# Side-chain requirements for a minibinder to a COX assembly protein

The starting design is a helical minibinder of 66 residues that lays its first two helices against the COX assembly mitochondrial protein of Blastocladiales, whose sequence here may represent a single domain. All structures and binding effects below are computed estimates that only experiment could confirm.

Target sequence: MKTLTRRDEEEVLKAVRKEALLKCDDLVKAYTECCAGRWVSVAWKCRTQLRAMNECLHPHTSEAVMDAKRQEILARKTATSASEPQSSQQ

Starting binder sequence: PNSPEARAAQAIIALILIKMIIDKGREKGAPKMEVYDAIMQTSQKIEAGRPDEGIEIANRALREIQ

On binder helix 1, L15, I18 and I22 rest against the target's A43, Y31 and T32/C35, respectively. Binder K19 lies along target C35, W39 and V42 and hydrogen-bonds to the backbone of C35 and R38. On helix 2, M33, Y36, I39 and M40 cover a largely hydrophobic target surface that includes L21, V28, Y31 and L57. Binder D37 and R26 form salt bridges with target R17 and E33, while Q41, S43, Q44 and E47 hydrogen-bond to target R17, N54, T61 and H58.

Each design is compared with its parent, the best design so far. Swaps always refer to binder residues.

## 1. Y36W/I39W

Y36W/I39W is predicted to be severely damaging. In the parent, Y36 sits against target L21, V28 and T32, and I39 against target Y31. With two tryptophans, the binder cannot be reliably placed. The indole rings may overfill this surface, although neither can be blamed individually.

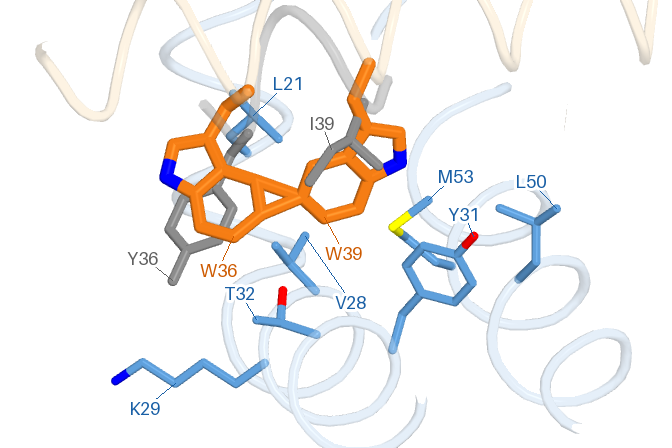
I39W and Y36W near target L21, V28, Y31 and T32, with old side chains in gray, new ones in orange and target residues in blue. Here and below, any dashes link polar atoms that lie close in one sampled model; some don't hold up in repeat predictions, and the text doesn't count them.

## 2. D37E/I39Y

The D37E/I39Y design is far inferior by the score, and its binding position is uncertain. Glutamate lengthens the acid that paired with target R17, while tyrosine brings a ring to the contact with target Y31. Crowding at position 39 would fit both results so far, but remains an inference.

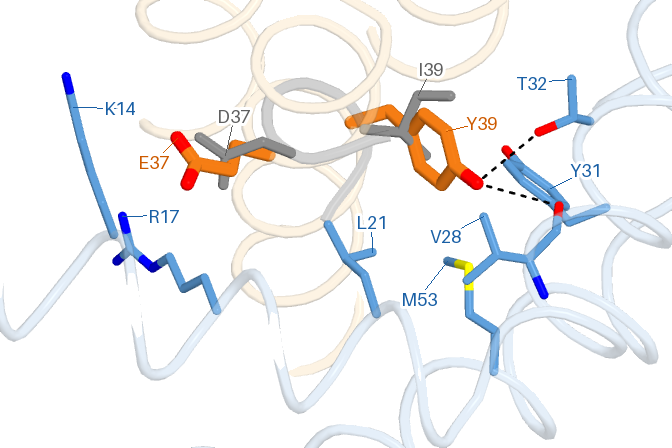
I39Y and D37E with target R17, L21, Y31 and M53.

## 3. I22A

I22A is predicted to be tolerated, with no clear gain. Alanine keeps target C35 and exchanges T32 for A36. Binder I39 picks up target T32 and binder Y36 reaches target K29, although D37 loses its salt bridge. These adjustments may compensate for the smaller side chain. The parent is retained.

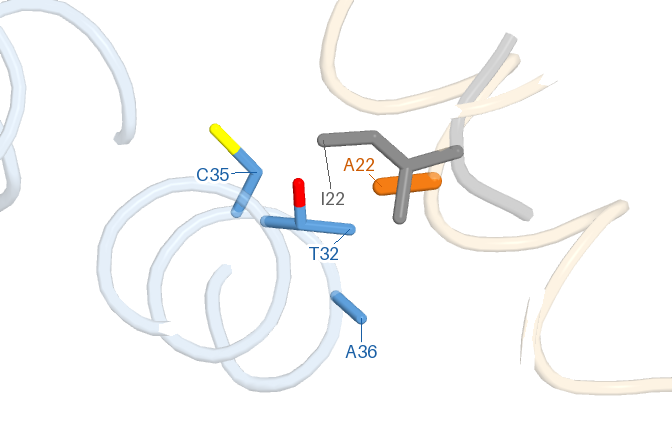
I22A beside target T32, C35 and A36.

## 4. K19N

K19N is expected to reduce affinity. Asparagine still hydrogen-bonds to the backbone of target R38, but loses the bond to C35 and the packing along C35, W39 and V42. It is probably too short to replace lysine's hydrocarbon stem and terminal amine. A new salt bridge from binder K32 to target D25 does not offset the loss.

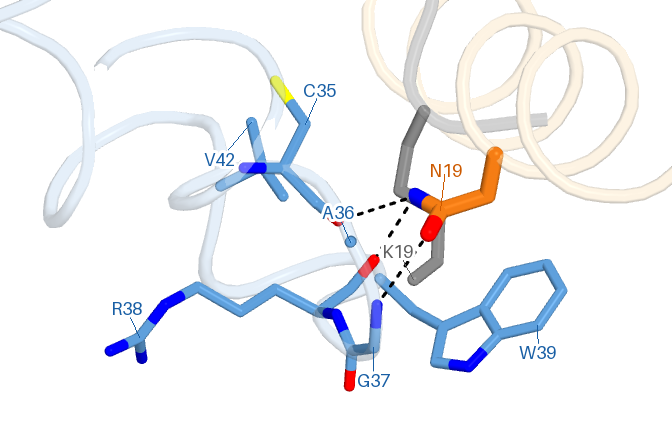
K19N with target C35, R38, W39 and V42.

## 5. L15R

By the score, L15R is level with the parent, which stays in place. Arginine touches target A43 as leucine did, presumably through its aliphatic stem, and the bridge from binder K32 to target D25 appears again. The site seems able to accept a charge without benefiting from it.

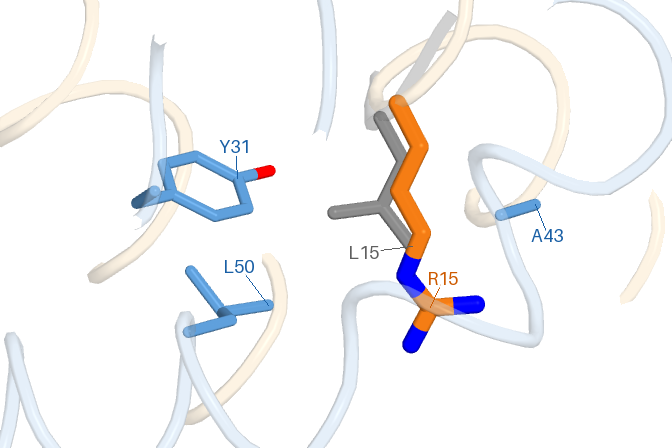
L15R near target Y31, A43 and L50.

## 6. L15Q

L15Q is expected to enhance affinity and becomes the parent. Glutamine keeps target A43 and also reaches L50, which may explain the gain. Binder K32 again pairs with target D25, but that bridge also accompanied K19N and L15R, so it is unlikely to be sufficient alone.

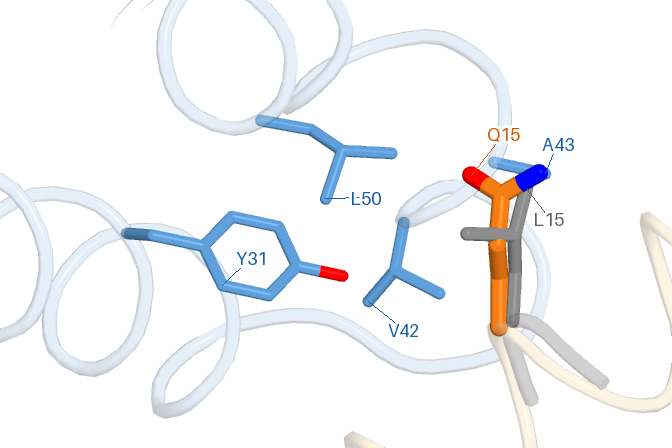
L15Q with target V42, A43 and L50.

## 7. Q41R/S43A

Q41R/S43A is superior by the score, and both swaps are carried forward. Arginine remains against target R17, now bringing like charges together. Alanine gives up serine's hydrogen bond to target N54 and only grazes L50, M53 and N54. A methyl group could suit this partly nonpolar spot, and alanine favors helices, but the contacts do not explain the gain or assign it to either swap.

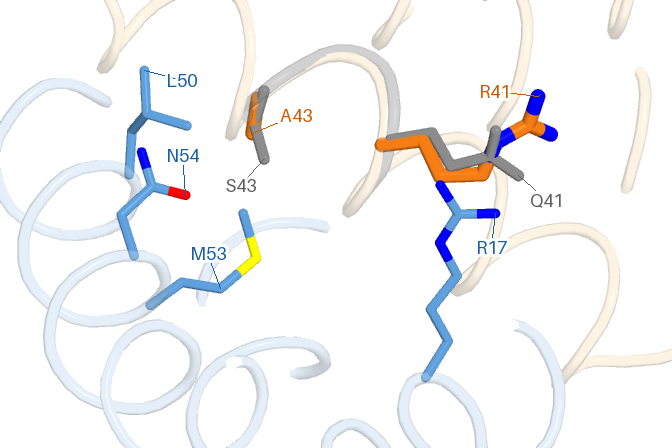
S43A and Q41R with target R17, L50, M53 and N54.

## 8. I22W

For I22W, the predicted effect is strongly damaging. Tryptophan keeps target T32 but loses C35, and binder K19 loses its hydrogen bond to the C35 backbone. Binder K32 and M33 also lose partners, although D37 regains its bridge to target R17. Since alanine was tolerated here, the likely problem is bulk that displaces neighboring contacts.

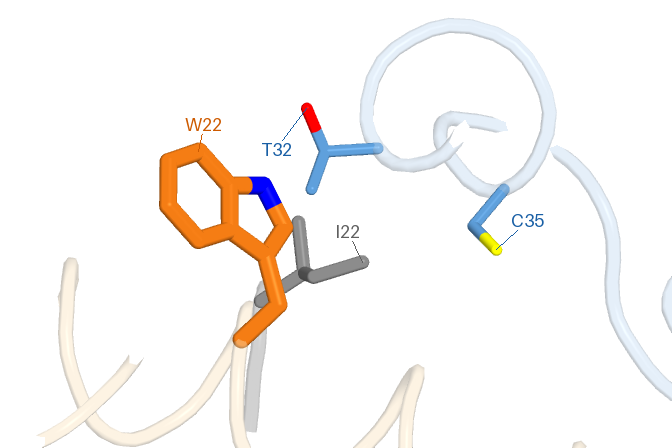
I22W against target T32 and C35.

## 9. D37V/R41E

D37V/R41E is inferior by the score. Valine, like the aspartate in this parent, only brushes target R17 and L21. Glutamate replaces the like-charge pairing with a salt bridge to R17, yet binder I16, K32 and M33 lose contact with target W39, D25 and L22, respectively. An attractive local charge pair does not guarantee a better overall design.

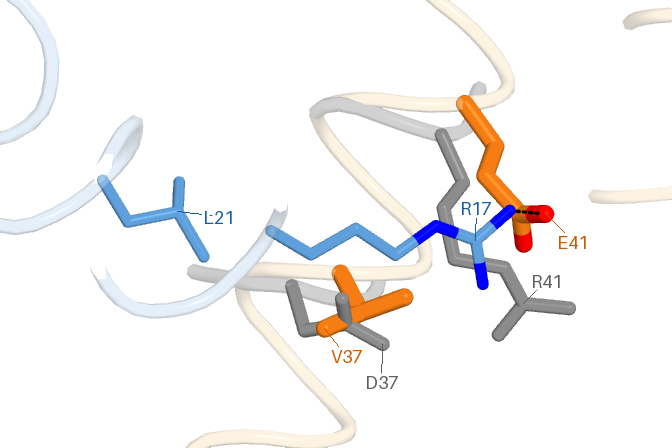
R41E and D37V beside target R17 and L21.

## 10. K19W/E47A

K19W/E47A is expected to reduce affinity sharply. Tryptophan keeps target C35 and W39 but loses V42 and the hydrogen bond to the R38 backbone, while binder I16 parts from target W39 and V40. Alanine at 47 touches target N54, as glutamate did. Together with K19N, this points toward position 19, though E47A may contribute.

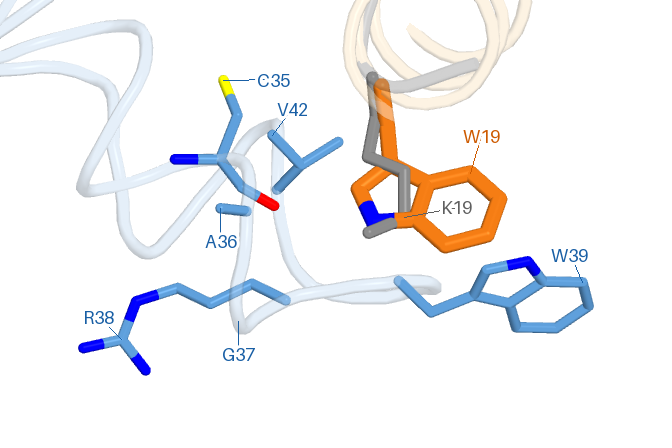
K19W with target C35, R38, W39 and V42.

## 11. M20A/M40Q

The score places M20A/M40Q far below the parent. Alanine loses methionine's contact with target W39. Glutamine at 40 keeps target L57 but no longer reaches R17 or L21, and binder I16 and K19 also lose interactions. Removing hydrophobic surface from both helices is a plausible cause, with each swap's share unresolved.

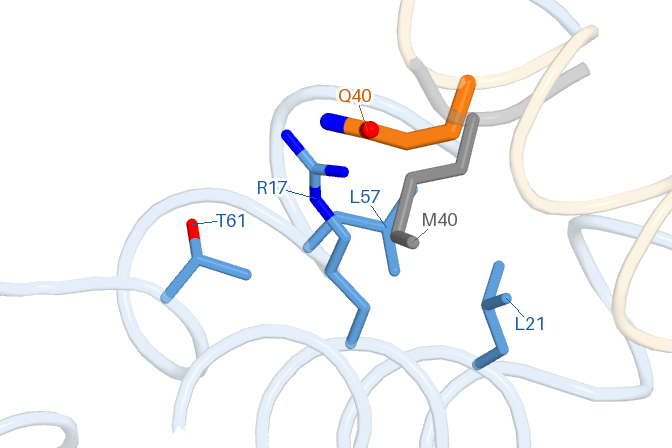
M40Q among target R17, L21, L57 and T61.

## 12. Q44L/E56R

Q44L/E56R is predicted to be advantageous and becomes the parent. Leucine trades a hydrogen bond to target T61 for light contact with N54, L57 and T61. Position 56, on helix 3, has no stable target partner before or after. Nonpolar cover near target L57 or the altered overall charge could help, but the contacts offer no clear explanation.

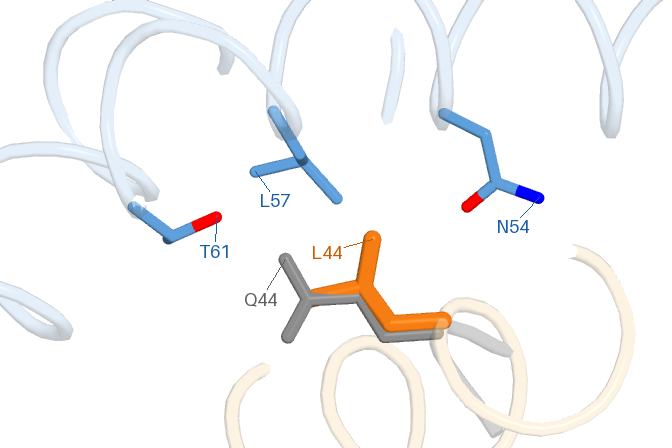
Q44L near target N54, L57 and T61.

## 13. I18D/I39L

I18D/I39L is predicted to be highly damaging, and no dependable binding arrangement emerges. Both parent isoleucines contact target Y31, with I39 also meeting M53. Burying aspartate's charge against an aromatic ring is probably costly, although leucine's different branching could also matter.

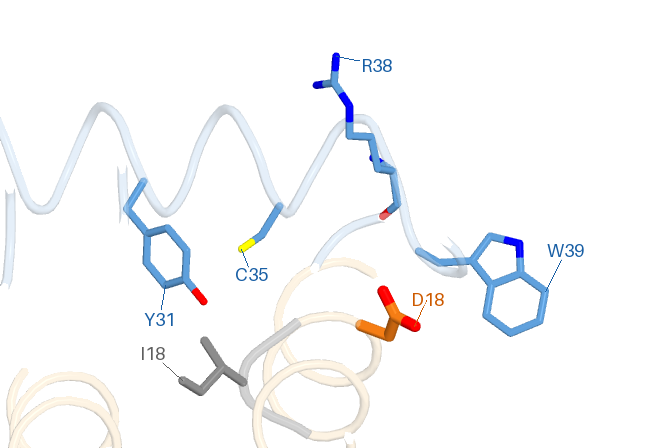
I18D, with the variant overlaid on the parent's pose, near target Y31, C35, R38 and W39.

## 14. K32R/I39M

With K32R/I39M, affinity is expected to fall. Arginine loses lysine's salt bridge to target D25 and sits near the like-charged K29. Methionine keeps target Y31 and M53 and adds V28 and T32. The electrostatic change may outweigh this wider packing, or flexible methionine may simply fit less well.

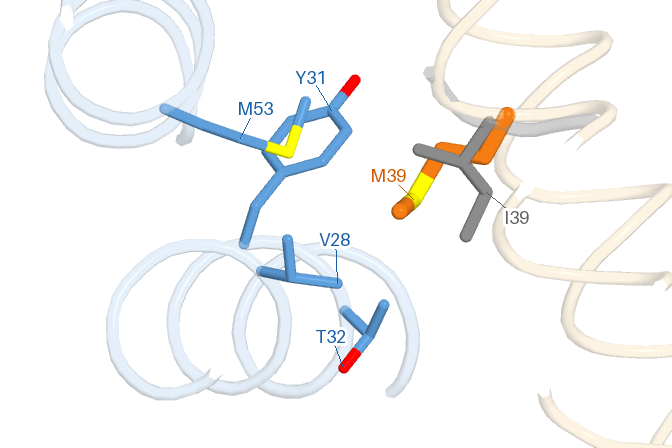
I39M with target V28, Y31, T32 and M53.

## 15. A43G

A43G leaves the score essentially unchanged, so alanine is kept. Both residues hydrogen-bond to target N54 through the binder backbone, which needs no side chain. The methyl group therefore appears to contribute little.

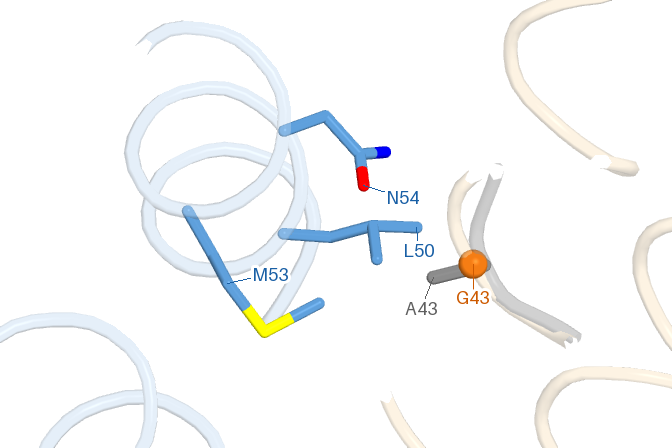
A43G beside target L50, M53 and N54.

## 16. I22T/E47T

The I22T/E47T pair is far inferior by the score and yields no trustworthy model of the complex. In the parent, I22 contacts target T32 and C35, and E47 contacts target N54. Given that I22A was tolerated, smaller size at 22 is an unlikely cause. A buried hydroxyl, threonine's weak helix preference or the loss of E47 could each be responsible.

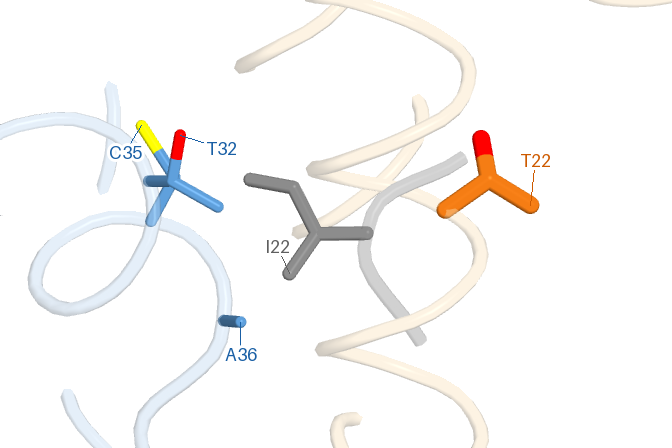
I22T with target T32, C35 and A36.

## 17. I18M/R26L

I18M/R26L is predicted to be tolerated but brings no advantage, and is not carried forward. Methionine preserves the hydrophobic contact with target Y31. R26 only skims target A36 in this parent, so leucine's lack of a partner probably costs little. Binder M20 gains target W39, while M33 loses target L22.

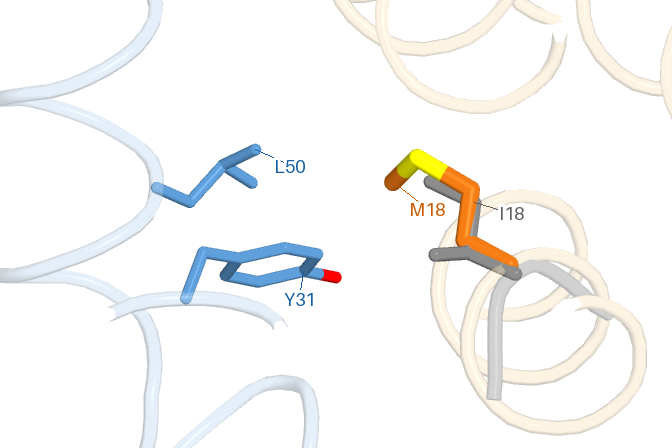
I18M near target Y31 and L50.

## What the target favors

The best design is L15Q/Q41R/S43A/Q44L/E56R, from design 12. It is far superior to the start by the score, and its interface is predicted with confidence.

Final binder sequence: PNSPEARAAQAIIAQILIKMIIDKGREKGAPKMEVYDAIMRTALKIEAGRPDEGIRIANRALREIQ

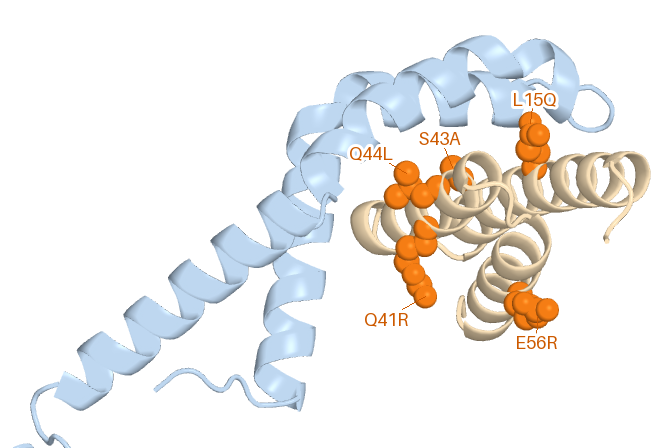
The final complex, with the target in pale blue, the binder in pale orange and side chains that differ from the start as orange spheres.

The predictions favor preserving the hydrophobic core: binder I18 and I39 against target Y31, and M33, Y36 and M40 around target L21. Methionine appears acceptable at 18. Every design altering 36, 39 or 40 was inferior, though always with another swap present. Position 19 favors lysine, which combines packing with hydrogen bonds to the target's backbone at C35 and R38. Position 22 accepts isoleucine or alanine.

Around this core, the predictions favor glutamine at binder position 15, near target A43 and L50, and lysine at 32, opposite target D25. A small residue suits 43, and E47 is best retained, since both designs replacing it fell far behind. R41, L44 and R56 belong to advantageous pairs, with their individual effects unknown.

The models argue against large aromatic substitutions at 19, 22 and 39, and against polar or charged replacements in the core. They also caution against adding a salt bridge to target R17 at the expense of contacts elsewhere.